Side-chain substitutions in a nanobody directed at a DUF4406 protein

The target, a bacterial DUF4406 domain-containing protein: MKIYIAGKITKCLNFKAKFGAAEEKLCAEGHIVMNPAVLPGRFDFDDYMHICYAMIDVCDAVYFLDNWQDSRGAKLEMEYSIASGKMVLFEAMQAENLGNMMI

The starting binder, a 115-residue nanobody: QVQLQESGGGLVQAGGSLRLSCAASGSIVSLYIITWYRQAPGKQREWVATMSRIGVIFYASSVEGRFTLSRDNAKNTVYLQMNSLKPEDTAVYYCNLSDLRGEYWGQGTQVTVSS

Residues are numbered sequentially along each chain, not by an antibody scheme. The structures and binding effects described here are a prediction model's estimates, presumably reasonable but never measured.

The site is largely helical, built around the target's R72, K75, L76, M78, E79 and I82, with loop residues W68 and Q69 and strand residue F90 alongside. The binder's CDR1 and CDR2 meet the stretch from K75 to I82, its CDR3 lies by R72 and K75, and its framework residues Y37 and W47 reach Q69. Each mutant is made from the working design, the best so far, and is compared with it. All substitutions are in the binder.

Mutant 1. When introduced into this binder, I54V is predicted to impair binding severely. I54, in CDR2, rests against the target's I82, and valine is shorter by one carbon. The mutant cannot be placed reliably on the target, so no contacts explain why so small a change costs so much. The starting binder remains the working design.

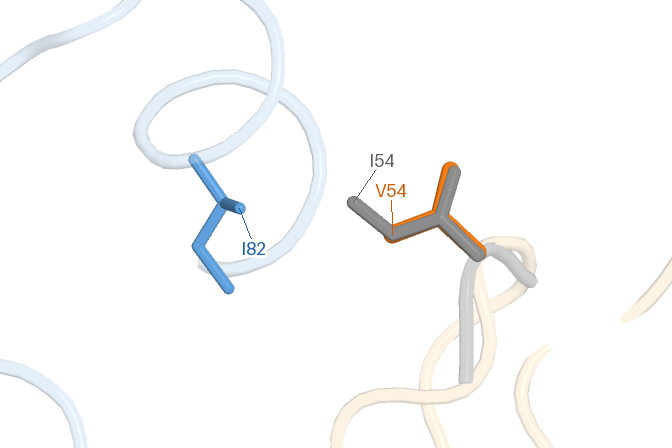
I54V beside target I82, overlaid on the earlier pose, with the old side chain gray, the new one orange and target residues blue. Each close-up shows one of several predicted models, with close polar atoms joined by dashes; only those that persist from model to model count as bonds in the text.

Mutant 2. It seems from the model that S98Q is highly unfavorable to binding. S98, in CDR3, hydrogen-bonds to the target's K75. Glutamine can form such bonds too, but its longer side chain may overshoot a partner this close. No dependable complex emerges, and serine stays.

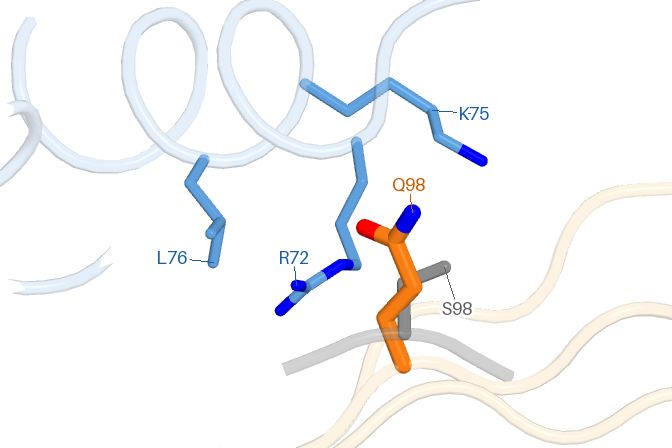
S98Q overlaid on the earlier pose, with target R72, K75 and L76.

Mutant 3. Should the binder carry F58Y, its predicted affinity will fall sharply. F58, in CDR2, lies against a hydrophobic patch formed by the target's W68, M78, I82 and F90. Tyrosine adds a hydroxyl that may be hard to accommodate there, although the mutant's position is too uncertain to confirm this. Phenylalanine is retained.

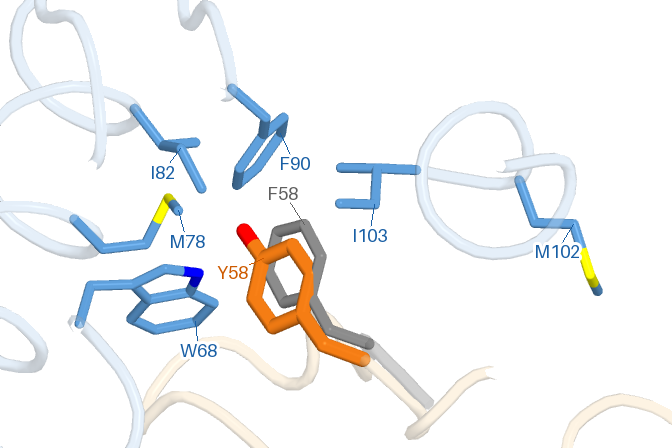
F58Y with target W68, M78, I82, F90, M102 and I103.

Mutant 4. With N96S in place, modelled binding is about the same as for the working design. N96, in CDR3, hydrogen-bonds to the target's K75, whereas the shorter serine makes no lasting contact. The binder's E103 gains a salt bridge to the same lysine, which may offset the loss. The substitution is not adopted.

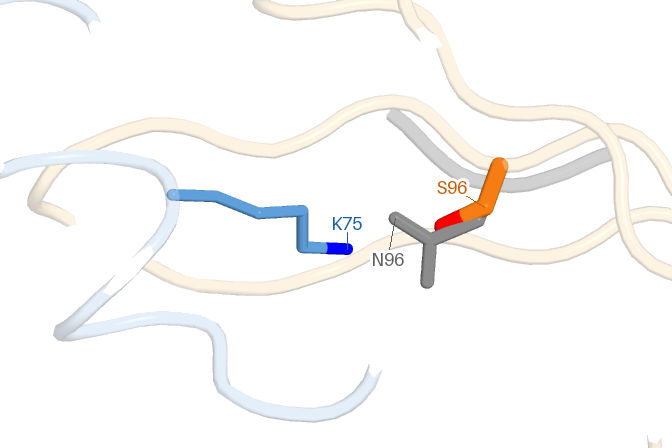
N96S with target K75.

Mutant 5. The binder is modified through S98T, and its predicted affinity rises. Threonine preserves the hydrogen bond to the target's K75 and also presses against R72 and K75, while the binder's E103 gains a salt bridge to K75. The added methyl group probably supplies packing without lengthening the hydroxyl's reach. This mutant becomes the working design.

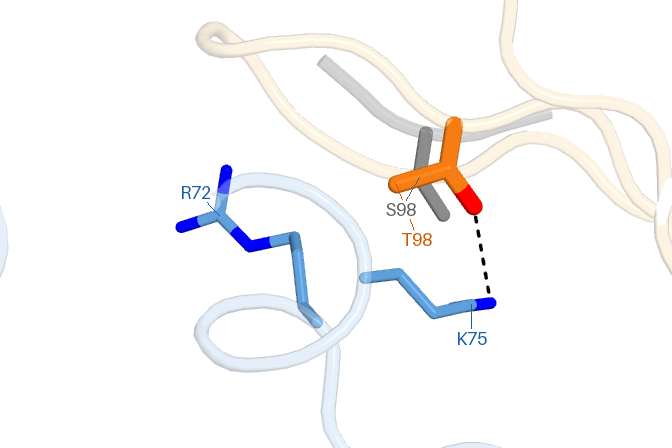
S98T with target R72 and K75.

Mutant 6. When introduced into the working design, R53N is predicted to impair binding greatly. R53, in CDR2, meets the target's E79 through a salt bridge, side-chain packing and a backbone hydrogen bond. The short, neutral asparagine keeps only the last, and the binder's I33 also leaves target L76. New contacts from binder T50 to target W68 and binder S52 to target I82 apparently do not compensate, so arginine stays.

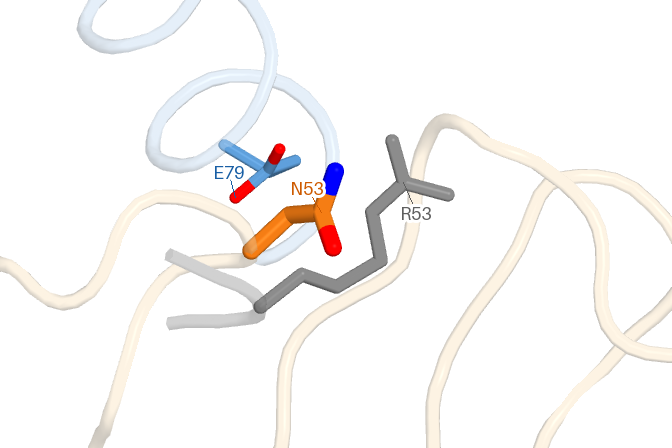
R53N with target E79.

Mutant 7. It appears that N96H+G102D is very unfavorable to predicted binding. In CDR3, a bulkier ring replaces the asparagine bonded to the target's K75, and an acid replaces a glycine that only grazes R72. No reliable arrangement is found, and the damage cannot be assigned to either substitution. Both are discarded.

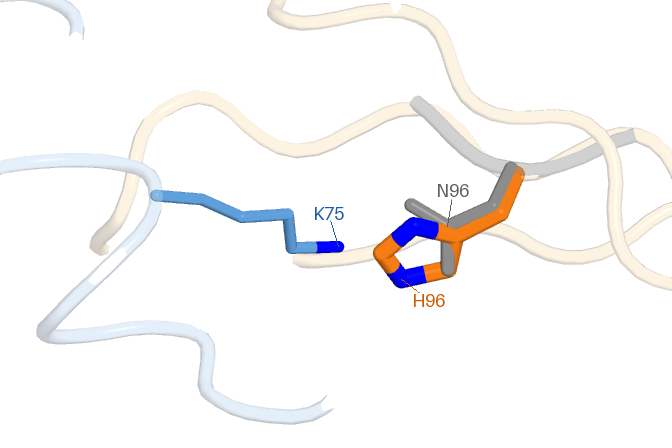
N96H overlaid on the earlier pose, with target K75.

Mutant 8. Should the binder carry N96D+T98Q, its computed affinity will drop steeply. Both original residues hydrogen-bond to the target's K75, and T98 also lies against R72. Aspartate might be expected to suit a lysine, but the model finds no convincing complex. Glutamine at 98 was harmful alone in mutant 2, so this pair says little about D96. Neither is kept.

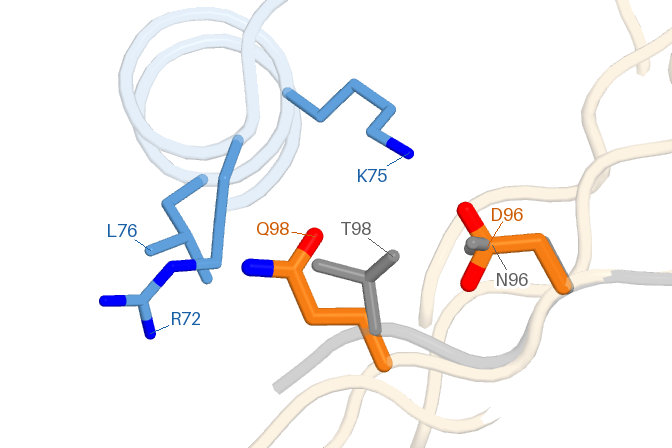
N96D+T98Q overlaid on the earlier pose, with target R72, K75 and L76.

Mutant 9. With G102Y in place, predicted binding is far weaker than for the working design. G102 scarcely meets the target's R72, and the tyrosine mutant has no well-defined position on the target. Glycine may give CDR3 a backbone shape or a clearance that larger residues deny it, which would also fit mutant 7. Glycine is retained.

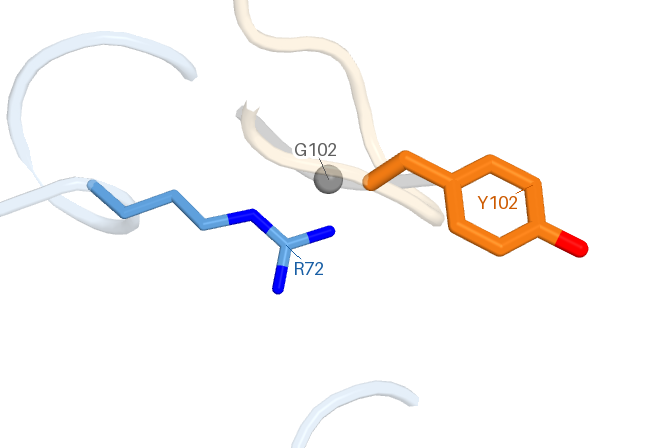
G102Y with target R72.

Mutant 10. The binder is altered through V56E+T98I, and its predicted affinity falls a long way. V56, in CDR2, touches the target's I82 and M101, so glutamate brings a charge to a nonpolar surface. Isoleucine at 98 removes the hydroxyl that bonds to target K75. Either could be responsible, and no trustworthy complex is available to distinguish them. The working design is unchanged.

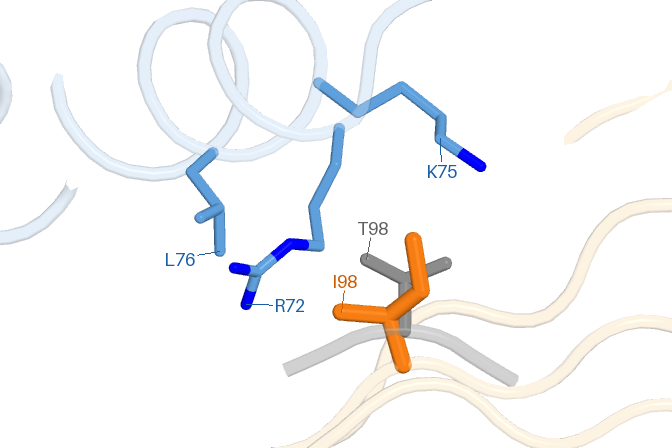
T98I overlaid on the earlier pose, with target R72, K75 and L76.

Mutant 11. When introduced into the working design, S52F is predicted to improve binding. Serine at this CDR2 position touches only the target's M78, while phenylalanine spans W68, K75, M78 and E79. The ring probably fills space that serine leaves open, including surface along the carbon chains of the two charged residues. The binder's T35 regains a hydrogen bond to K75, though T98 loses its hold on that lysine and E103 its salt bridge. F52 joins T98 in the working design.

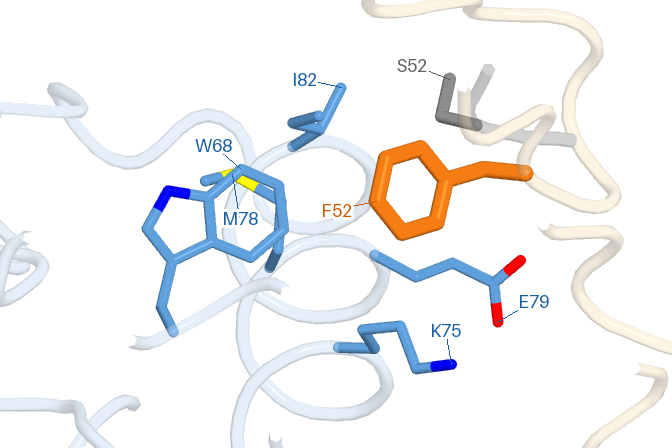
S52F with target W68, K75, M78, E79 and I82.

Mutant 12. It seems that R53N, now placed beside F52, is unfavorable to modelled binding. Again the salt bridge and packing with the target's E79 vanish, leaving the backbone hydrogen bond. The binder's T98 gains contacts with target K75 and L76, while its L100 leaves target M49. The penalty is milder than in mutant 6, perhaps because F52 also covers E79. Arginine is kept.

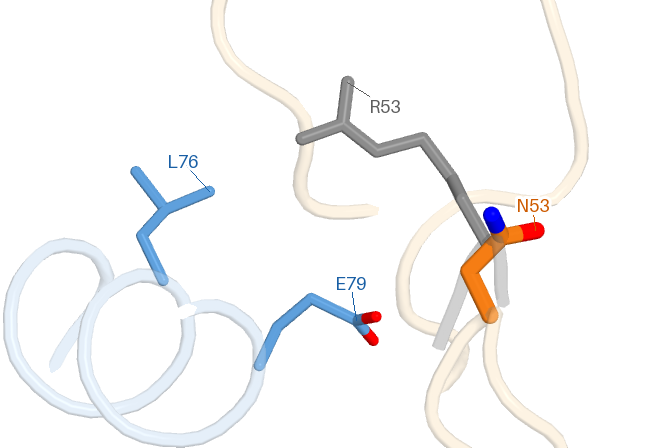
R53N with target L76 and E79.

Mutant 13. Should the binder carry F52K, its expected affinity will fall markedly. Lysine replaces the ring lying across the target's W68, K75, M78 and E79, and no dependable complex results. It could in principle pair with E79, but it probably covers the nonpolar surface poorly and brings a like charge close to K75. F52 stays.

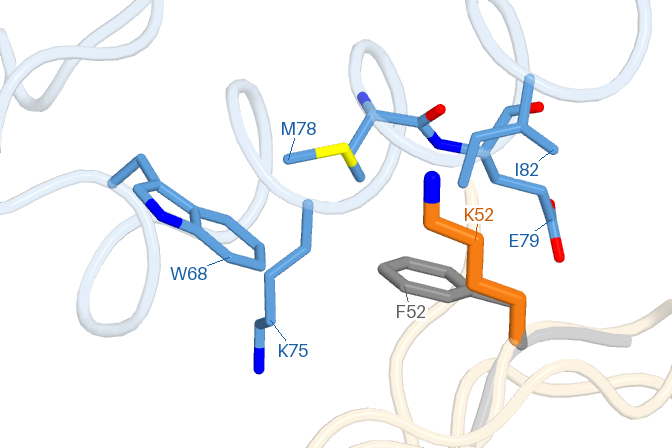
F52K overlaid on the earlier pose, with target W68, K75, M78, E79 and I82.

Mutant 14. With F52Y+D99W in place, predicted binding is much weaker. Tyrosine reaches the same target residues as phenylalanine. In CDR3, however, tryptophan loses the backbone hydrogen bond that D99 makes with target R72, and only brushes R72 and L76. The binder's I33 and R53 stop packing against target E79, although its T50 gains a bond to Q69 and its T98 regains R72 and K75. The contacts cast suspicion on W99 without clearing Y52, and both are dropped.

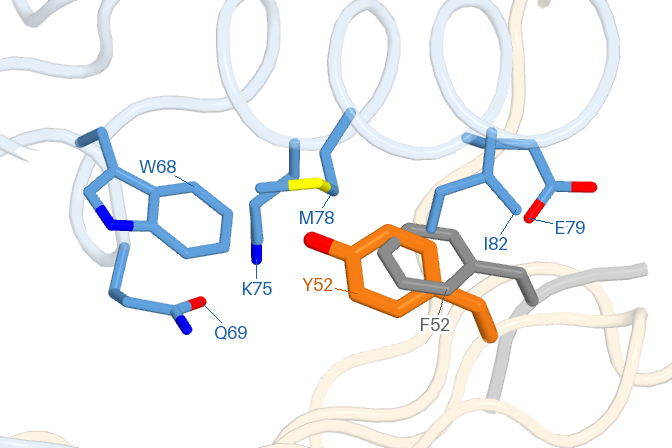
F52Y with target W68, Q69, K75, M78, E79 and I82.

Mutant 15. The binder is modified through L100N, and its predicted affinity holds steady. This CDR3 residue loses its contact with the target's M49 but keeps its backbone hydrogen bond to R72, and the binder's T98 settles against R72. The main chain seems to matter more here than the side chain. With nothing gained, leucine remains.

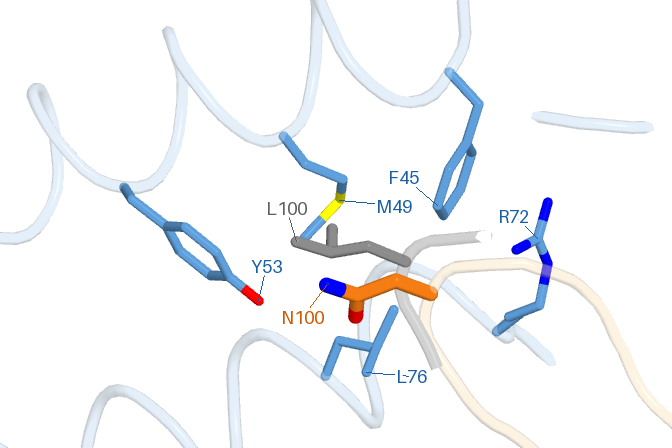
L100N with target F45, M49, Y53, R72 and L76.

Mutant 16. When introduced together, I33D+D99S is predicted to impair binding severely. I33, in CDR1, lies against the target's K75, L76 and E79. Aspartate gives up that packing and sets a negative charge near E79, whereas S99 preserves the backbone bond to target R72. Position 33 is therefore the likelier cause, though it is not tested alone. The pair is rejected.

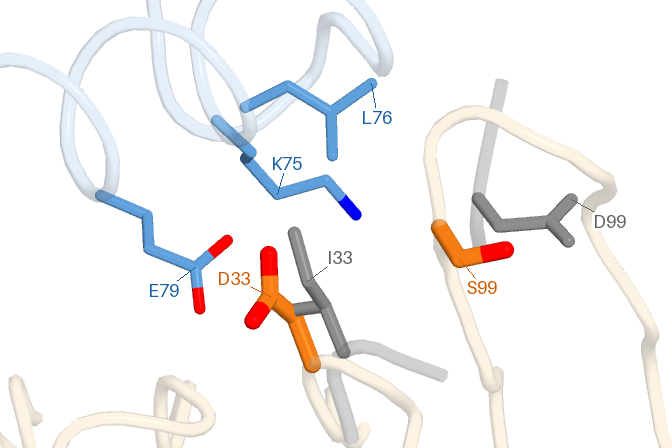
I33D+D99S with target K75, L76 and E79.

Mutant 17. It appears that I54V+T98D is favorable to predicted binding. Where I54 touched only the target's I82, valine meets E79, I82 and A83 and makes a backbone hydrogen bond to E79. T98 had little contact left, but aspartate lies against target R72 and forms a salt bridge with K75, a natural match for this basic pair. The binder's Y32 gains target L76 and E79 and its G102 a backbone bond to R72, while R53 and L100 lose their packing against E79 and M49. Since I54V alone was harmful in mutant 1, its effect may depend on its surroundings, or D98 may outweigh it. Both enter the working design.

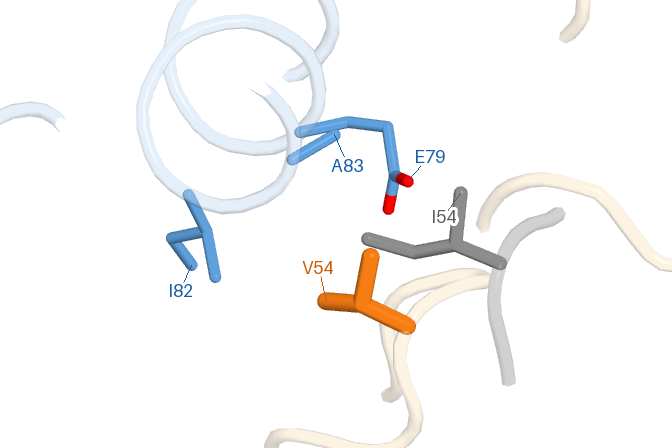
I54V with target E79, I82 and A83.

Mutant 18. Should the binder carry T35P+D99T, its predicted affinity will fall. Proline at 35, in CDR1, touches the target's K75 but cannot hydrogen-bond to it as threonine does, while T99 keeps the backbone bond to target R72. The binder shifts, gaining bonds from W47 and T50 to target Q69 and packing from D98 to K75, but losing the bonds from N96 to K75 and G102 to R72. Proline may disturb the polar network around K75, though the two effects are not separated. Neither is kept.

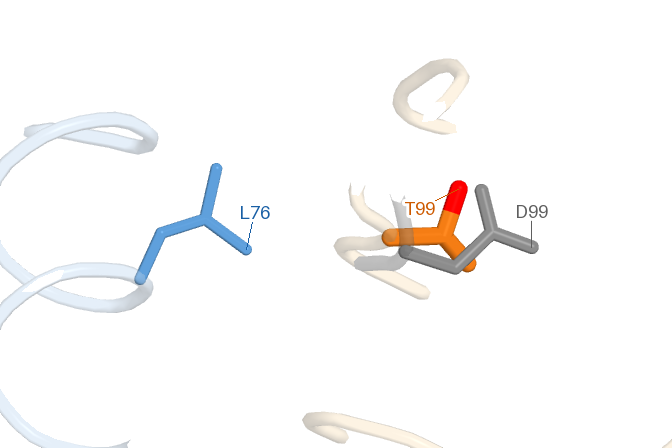
D99T with target L76.

The best design is mutant 17, which differs from the start by S52F+I54V+S98D. It is predicted to bind far better than the starting binder, and its interface is modelled with confidence.

Its sequence: QVQLQESGGGLVQAGGSLRLSCAASGSIVSLYIITWYRQAPGKQREWVATMFRVGVIFYASSVEGRFTLSRDNAKNTVYLQMNSLKPEDTAVYYCNLDDLRGEYWGQGTQVTVSS

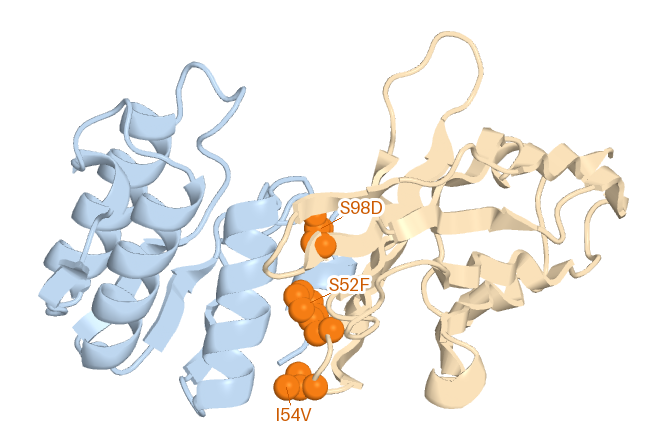
The final complex, with the target pale blue, the binder pale orange and the side chains that differ from the start as orange spheres.

The predictions favor a binder that surrounds the target's K75 with polar partners and covers the neighboring nonpolar surface. Binder T35, Y37 and N96 hydrogen-bond to this lysine, although serine is tolerated at 96. Position 98 does best with a short polar side chain, either threonine or, together with V54, aspartate. The target's R72 is held largely by the CDR3 backbone, at D99 and G102 in the final design, where glycine appears worth preserving at 102 and the side chain at 100 matters little.

Over the target's W68 and M78, the predictions favor phenylalanine at binder positions 52 and 58, with aliphatic residues at 54 and 56 against target I82 and at 33 against target L76. Arginine is preferred to asparagine at 53, near target E79, even though only its backbone bond persists in the final model. The single substitutions to avoid are lysine at 52, asparagine at 53, tyrosine at 58 or 102, and glutamine at 98. Acids at 33 or 56, proline at 35 and tryptophan at 99 are also suspect, but the evidence against them comes only from double mutants.